The target is a nucleotidyltransferase domain-containing protein from Flavobacterium sp. The site on it spans helices, strands and loops, mixing many acidic side chains with a patch of hydrophobic ones. The binder is an antibody Fv.

Target sequence: MYTIKKLHTHIQNFLSELEVNNFVISRVVLFGSYAKGGVHENSDIDLAIWLKNYTDQQQDFLSKISAKFYPINAKFYDANETEEEDPFVGIIEQTGKELPIENIKKTTLWT

Starting design: VH: EVQLVESGGGLVQPGKSLKLSCEASGFTFSKISMHWVRQAPGRGLESVAYISKDGSYTKYADAVKGRFTVSRDNAKNLLFLQMNILKSEDTAMYYCARHPKSRAYWGQGTMVTVSS VL: DIQMTQSPSSLPASLGDRVTINCQASQDLRKDVNWYQQKPGKAPKLLIYYTDYLFDGVPSRFSGSGSGRDSSFTISSLESEDIGSYYCQQSNKLLYTFGPGTKLEIK

Modelled complex:
């Protein structure tokens, strides 16, 4: 179970690893139990991440990166993908918490 | 309404070729990756091929690699499966399906029977 | 390709039973698992995506759970309309692969 500070740091480290691997992040939403409550010892950190020029063939590589950052589960979208293409986007937006990308990139802890 | 309609199935002899088509409507076809999935009679589902939304990337099951080719015509909303050097083990119902995110749409299938 | 197994292969059950179908993968899927129902002579229908999210219009008696290599699908109280075959599908790595299926029958 992650404290707010540990959660933030862990997410920042993951997003930094994505950028080191030349992914351009346009949007990040925290969803699931860490966004809406009900966190328990084995809760996953569910992230939805929009990437510029994301394609499905990159999915295996991104999964391998994500596996280094247990318990993060990341769902990836192309930057132009909306709930019209995938209704799950709407559920994520309704129940999730948007994370400010500028704060993440500056490696400043946010509260 | 999303619709996927397969056609081009039939009875064909081993070693021959057949081209399947899938006509898509009710969604922006050029924005969605597509799949071919087959099911032999009385058997489970088996993925056959994947094609990216612009057609630039494809992937195949080992069993069909080198024999089958997936392609698409985004201007006409058509998905194709060219099947060459058909074998009896290719006998199956062939479905086209759009990429499964939080929605999954499948056609009703077209039957391919490979028999002497 | 990611290998998928599924148990049981056949599941006779009574109306009102709680039934569970298990799926196991050859590698970590995170939460990239879908579940489908197939009626005889029909195309499969999506029931559950991303491990535990119900597709629109799917009754709340259906649920999913799991992560990593293991996932499960549960019907809390079996109804006669639930007869059919059930397939897990991994959506973690192309080409997306299915489990071998579970045939659910009312005994």
């Amino acid at each position: 179970m992650y404290t707010i500070k540990k959660l933030h740091t862990h997410i920042q480290n993951f997003l930094s690893e994505l950028e080191v691997n030349n992914f351009v992040i346009s949007r990040v939403v925290l969803f699931g139990s860490y966004a809406k409550g009900g966190v328990h010892e084995n809760s996953d950190i569910d992230l939805a991440i929009w990437l510029k020029n994301y394609t499905d063939q990159q999915q295996d590589f991104l999964s391998k990166i994500s596996a280094k950052f247990y318990p993060i589960n990341a769902k990836f979208y192309d930057a132009n993908e909306t709930e019209e293409e995938d209704p799950f986007v709407g559920i994520i937006e309704q129940t999730g918490k948007e994370l400010p990308i500028e704060n993440i990139k500056k490696t400043t802890l946010w509260t | 309404e999303v619709q996927l309609v397969e056609s081009g199935g039939g009875l064909v002899q081993p070693g021959k070729s057949l081209k399947l088509s899938c006509e898509a409507s009710g969604f922006t076809f050029s924005k969605i990756s597509m799949h071919w999935v087959r099911q032999a009679p009385g058997r489970g589902l088996e993925s056959v091929a994947y094609i990216s939304k612009d057609g630039s990337y494809t992937k195949y099951a080992d069993a069909v690699k080198g024999r089958f080719t997936v392609s698409r015509d985004n201007a006409k909303n058509l998905l194709f499966l060219q099947m060459n050097i058909l074998k009896s083990e290719d006998t199956a119902m062939y479905y086209c399906a759009r990429h499964p995110k939080s929605r999954a749409y499948w056609g009703q299938g077209t039957m391919v029977t490979v028999s002497s | 390709d990611i290998q998928m197994t599924q148990s049981p292969s056949s599941l006779p059950a009574s109306l009102g039973d709680r039934v569970t179908i298990n799926c196991q993968a050859s590698q970590d899927l995170r939460k990239d698992v879908n579940w489908y129902q197939q009626k005889p002579g029909k195309a499969p229908k999506l029931l559950i995506y991303y491990t535990d999210y119900l597709f629109d219009g799917v009754p709340s008696r259906f649920s999913g759970s799991g992560s990593g290599r293991d996932s499960s699908f549960t019907i809390s109280s079996l109804e006669s309309e639930d007869i059919g075959s059930y397939y897990c599908q991994q959506s973690n790595k192309l080409l997306y692969t299915f489990g071998p299926g579970t045939k659910l029958e009312i005994k």

All structures here are computed, and the effect of each substitution is inferred from those predictions, not measured. Binder residues carry a VH or VL label, and unlabelled residues belong to the target. Numbering runs sequentially along each chain. Each design is made from the best one so far, called the reference.

We begin with VL Y49I/Y50F. Both tyrosines rest against target F88, and VL Y50 also touches F31 and K75 and hydrogen bonds to D46. The variant is likely to bind far less avidly than the reference. Both new side chains still reach F88, but phenylalanine has no hydroxyl to offer D46. That missing bond may explain part of the drop, though the isoleucine could share the blame.

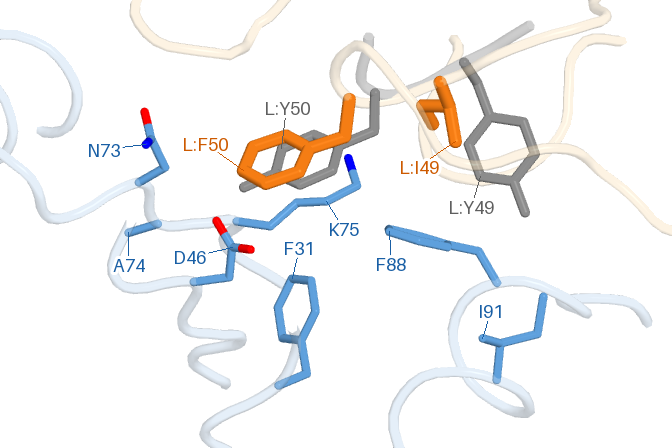
VL Y49I/Y50F near F31, D46, K75 and F88, with old side chains in gray, new ones in orange and target residues in blue. Only one of the repeated predictions is pictured each time, with dashes for its possible hydrogen bonds; the discussion ignores those that don't recur across predictions.

VH S102K replaces a CDR-H3 serine that hydrogen bonds to D86 and to the backbone of F88. Once it is made, the predicted interaction is severely undermined. The lysine forms a salt bridge with E84, but the serine's bonds vanish and the antibody shifts on the target. A positive charge looks natural beside an acidic loop, yet this spot seems to need a small side chain that fits close in.

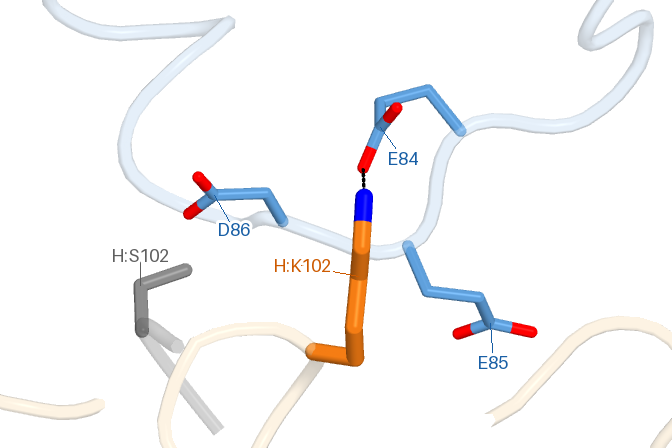
VH S102K near E84, E85 and D86, with the old binder laid onto the new pose.

VH Y57I with VL Y53H/L94A alters residues that touch, respectively, Q57, the hydrophobic pair F88 and I91, and D56. What this produces in the model is much weaker binding. No reliable pose emerges, so the new contacts are unknown. Each substitution trims a side chain, and the combined loss of contact surface may be too much.

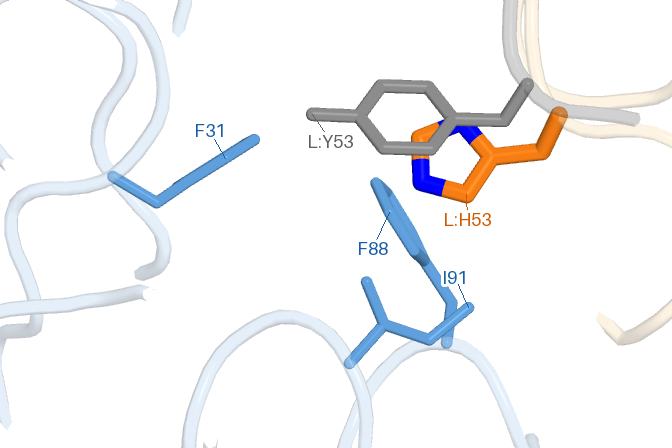
VL Y53H near F31, F88 and I91, with the variant laid onto the earlier design's pose.

In CDR-H2, VH Y50Q/Y57D changes one tyrosine that hydrogen bonds to D56 and another that lies against Q57. This variant is expected to bind less avidly than the reference. The glutamine finds no lasting partner, while the aspartate stays against Q57. Losing both rings and bringing a negative charge toward an acidic helix are both plausible costs.

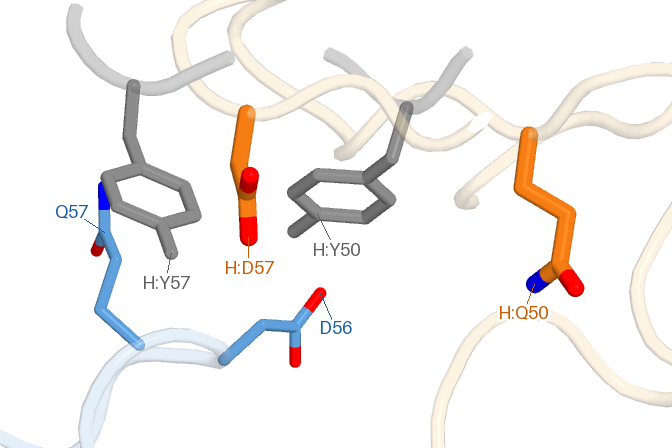
VH Y50Q/Y57D beside D56 and Q57.

VL R30Y/Y50I/L94P involves every light-chain CDR. VL R30 hydrogen bonds to N73 and the backbone of I72, VL Y50 links D46 with the patch around F88, and VL L94 touches D56. With these substitutions, the modelled interaction is badly weakened, and the antibody cannot be placed with confidence. Lost hydrogen bonds or a proline constraining CDR-L3 could be responsible.

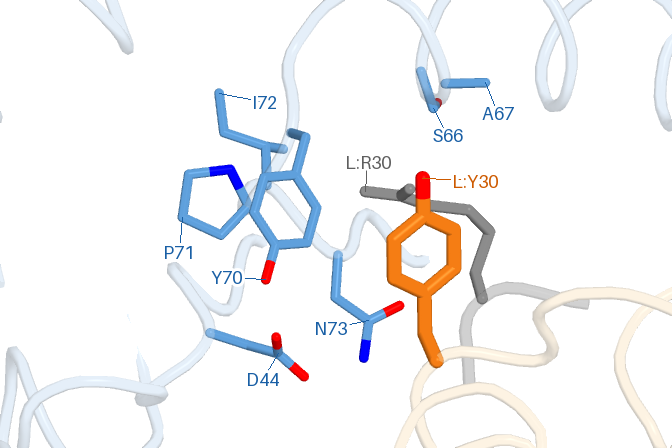
VL R30Y among S66, Y70, I72 and N73.

VH I32F with VL R30Q pairs a CDR-H1 position that has no stable contact with that same arginine bonded to I72 and N73. The result is tighter predicted binding, and this design becomes the reference. The phenylalanine reaches E85, while the glutamine lies against N73 and hydrogen bonds to the backbone of A74. Either the added ring surface or a shorter polar side chain along the strand could provide the gain.

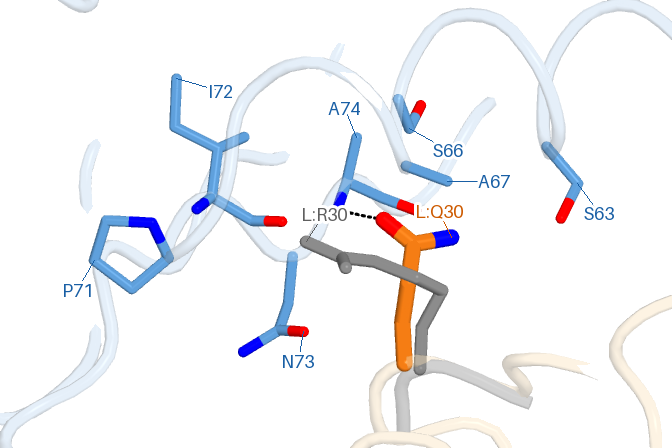
VL R30Q near S66, I72, N73 and A74.

VL Q30E/Y50F/Y96K changes the new glutamine beside N73 and A74, the tyrosine bonded to D46, and a CDR-L3 tyrosine bonded to Q59. The variant is likely to bind far less avidly than the reference. Its pose is too uncertain to read contacts from. The VL Y50 hydroxyl is missing again, but the new charges may matter just as much.

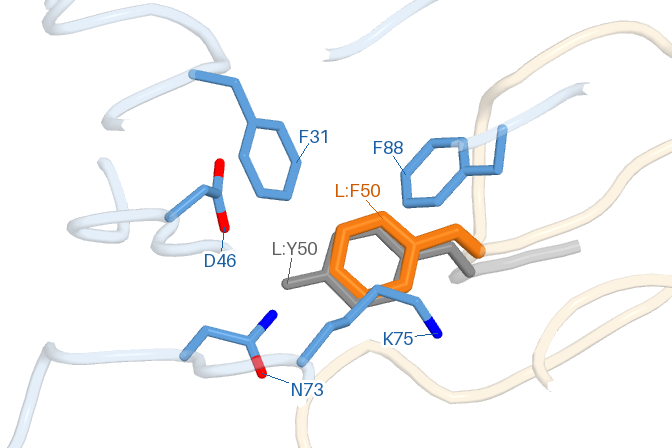
VL Y50F among F31, D46, N73, K75 and F88.

VL K93L replaces a CDR-L3 lysine that lies against D60 and forms a salt bridge with it. Once it is made, the computed interaction is strengthened, and the leucine is carried forward. It still touches D60, which now pairs with VH K59, and hydrogen bonds nearby rearrange. Exposed salt bridges often contribute little, so leucine may offer better packing while another lysine takes care of the charge.

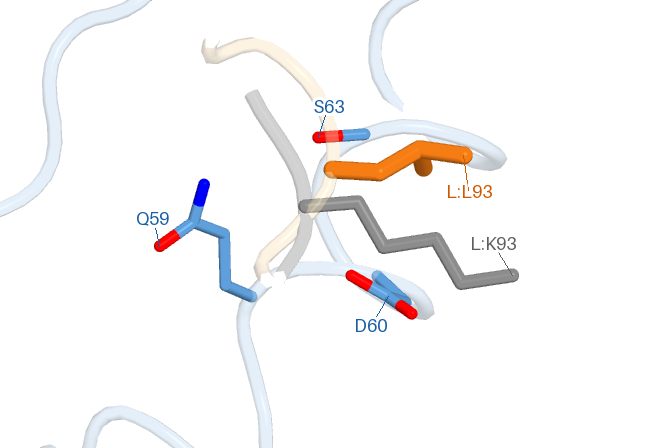
VL K93L beside Q59, D60 and S63.

Next comes VH K31H/S102L with VL L94H. In the reference, VH K31 pairs with E85, VH S102 bonds to D86 and touches F88, and VL L94 touches D56 while its backbone bonds to D60. What these substitutions produce is much weaker predicted binding. VH H31 and VL H94 find hydrogen bonds to E81 and Q59, respectively, but VH L102 merely leans on D86. Since replacing that serine alone is costly, its loss is a reasonable suspect here.

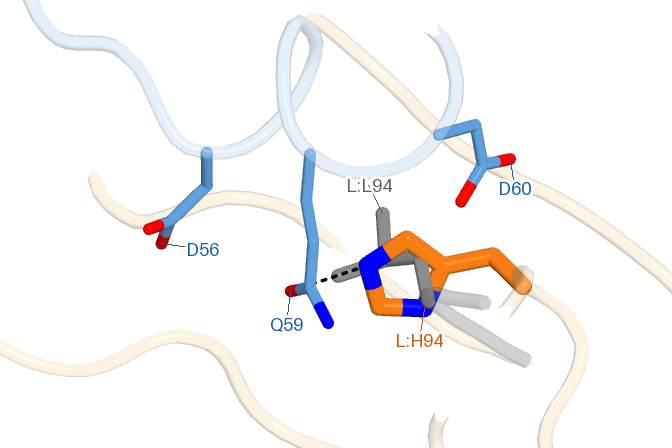
VL L94H beside D56, Q59 and D60.

VL Y50D/S91G changes the tyrosine that contacts F31, D46, K75 and F88, along with a serine whose backbone bonds to Q59. The variant is expected to bind less avidly than the reference. Glycine keeps the backbone bond. Aspartate makes a salt bridge with K75 but gives up D46 and both phenylalanines, which suggests that a charge pair cannot make up for the ring.

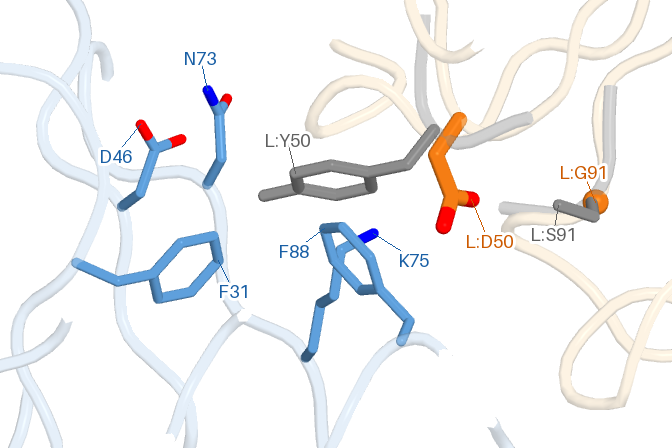
VL Y50D/S91G with F31, D46, K75 and F88.

VH Y57N with VL Y50R swaps the tyrosine against Q57 and, again, the tyrosine bonded to D46. With both in place, the predicted interaction is undermined. Yet asparagine still touches Q57, and arginine keeps F31, K75 and F88 while forming a salt bridge with D46. The contacts do not explain the loss, although a flexible arginine may be a poor stand-in for a rigid ring.

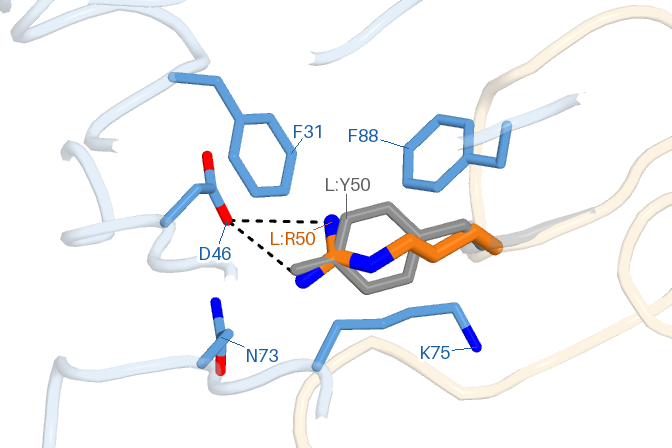
VL Y50R among F31, D46, K75 and F88.

In VH Y50F/K101H with VL Y53V, the outgoing VH Y50 hydrogen bonds to D56, VH K101 touches Y77 and pairs with E81, and VL Y53 covers F88 and I91. The combination yields tighter modelled binding and becomes the reference. The phenylalanine rests against D56, the valine keeps F88, and the histidine has no consistent partner. Meanwhile VH K53 takes over E81, and VL D32 gains a salt bridge with K75. The benefit may lie in this rearrangement, but no single substitution can be credited.

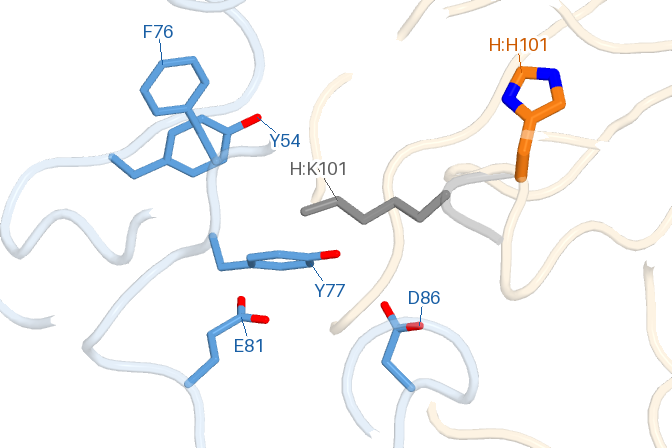
VH K101H near Y77, E81 and D86.

VH F27M with VL K31Y/L94R involves a phenylalanine with no regular target contact, a lysine that pairs with D46 and touches D44 and N73, and the leucine against D56 and Q59. This variant is likely to bind far less avidly than the reference. The arginine gains a salt bridge with D56 and a hydrogen bond to Y54, but the new tyrosine keeps only N73. Target D46 loses both its salt bridge and its bond to VL Y50, which may outweigh those gains.

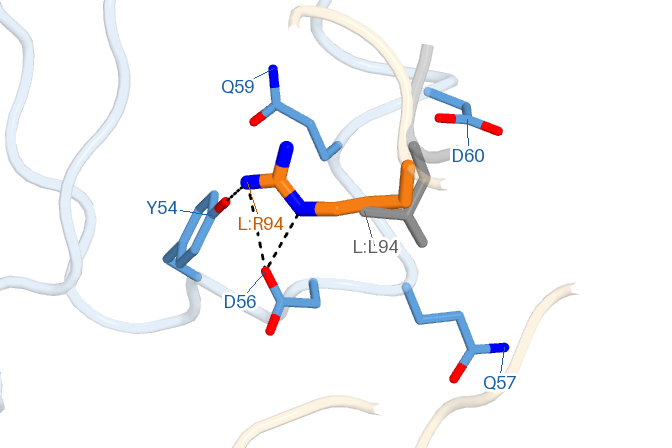
VL L94R near Y54, D56, Q59 and D60.

VH F27I with VL L94I revisits the noncontacting phenylalanine and the leucine on D56 and Q59. Once these are made, the predicted interaction is roughly preserved, and the reference stays as it is. VL I94 makes the same contacts as leucine, including the backbone bond to D60, so a similar aliphatic side chain appears to serve about equally well.

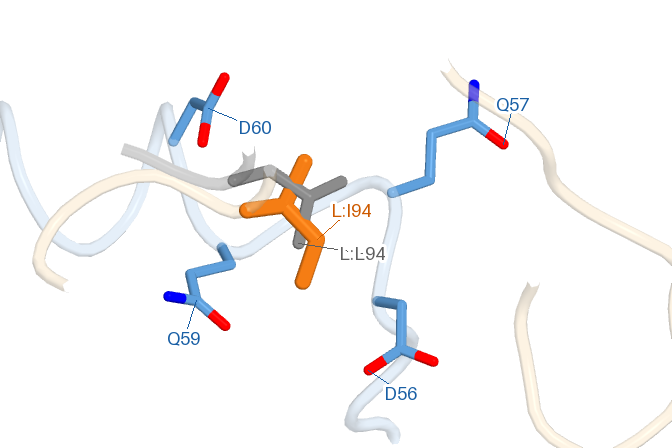
VL L94I beside D56, Q57, Q59 and D60.

VH H99G removes a CDR-H3 side chain that only grazes D56 and Q59. What it produces is essentially unaltered binding in the model, and it is not carried forward. Glycine makes no stable contact, and D56 trades a hydrogen bond from VH S33 for contact with VH S52. The histidine apparently contributes little in this setting.

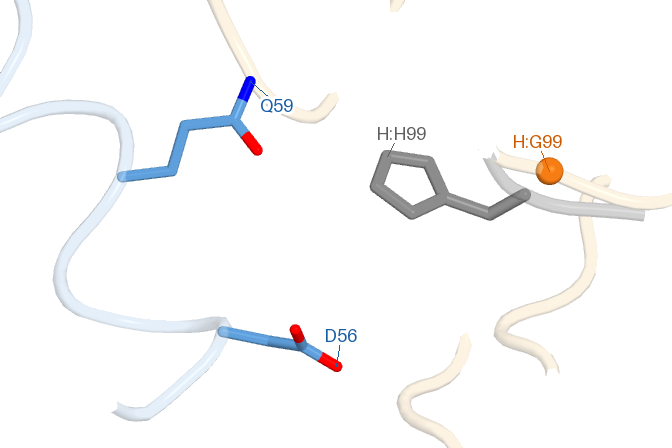
VH H99G near D56 and Q59.

VH H99Y with VL L93K changes that same histidine at the edge of D56 and Q59, and returns the leucine on D60 to lysine. The variant is expected to bind less avidly than the reference. The tyrosine finds no steady partner, and the lysine touches D60 without regaining its salt bridge. This agrees with the earlier preference for leucine, though the bulky tyrosine may also cost something.

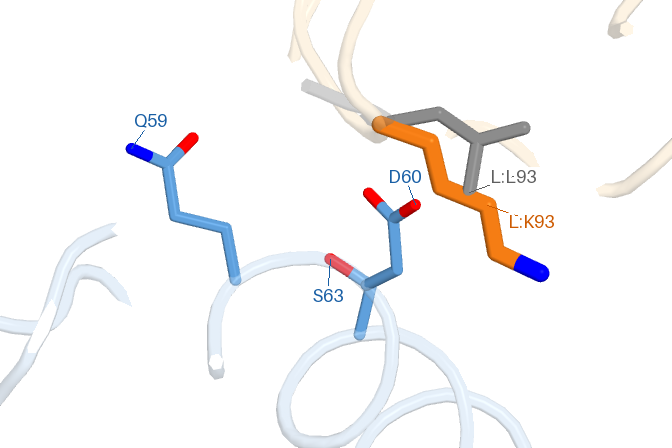
VL L93K beside Q59, D60 and S63.

The best design overall carries VH I32F/Y50F/K101H and VL R30Q/Y53V/K93L. It is predicted to bind far better than the starting antibody, with a confidently modelled interface.

Final design: VH: EVQLVESGGGLVQPGKSLKLSCEASGFTFSKFSMHWVRQAPGRGLESVAFISKDGSYTKYADAVKGRFTVSRDNAKNLLFLQMNILKSEDTAMYYCARHPHSRAYWGQGTMVTVSS VL: DIQMTQSPSSLPASLGDRVTINCQASQDLQKDVNWYQQKPGKAPKLLIYYTDVLFDGVPSRFSGSGSGRDSSFTISSLESEDIGSYYCQQSNLLLYTFGPGTKLEIK

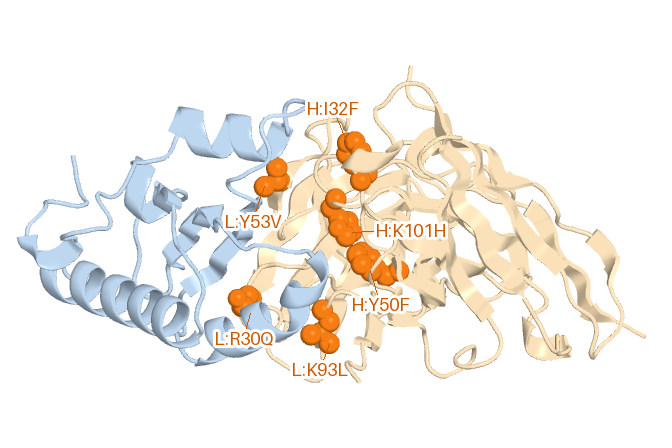
The whole final complex, with the target in pale blue, the binder in pale orange and side chains that differ from the start as orange spheres.

The predictions favor a binder that holds three parts of this target. At the acidic loop, they favor a small hydrogen-bonding side chain, VH S102, against D86, with VH K53 and VH R103 supplying positive charge to E81 and E84. At the strands and hydrophobic patch, they favor VL Y50, whose ring meets F31, K75 and F88 while its hydroxyl shares D46 with VL K31. Every design replacing that tyrosine fares worse, although none changes it alone. Nearby, the best design sets neutral VL Q30 against N73 and acidic VL D32 against K75.

Along the helix from D56 to S63, the predictions favor nonpolar packing despite the target's charge: rings at VH positions 50 and 57, leucine at VL 93, and leucine or isoleucine at VL 94. The CDR-L3 backbone, VH S33 and VH K59 provide the polar contacts there. The changes to avoid are a bulky residue at VH 102, anything that strips D46 of its partners, and trading a well-seated ring or hydrogen bond for a new salt bridge.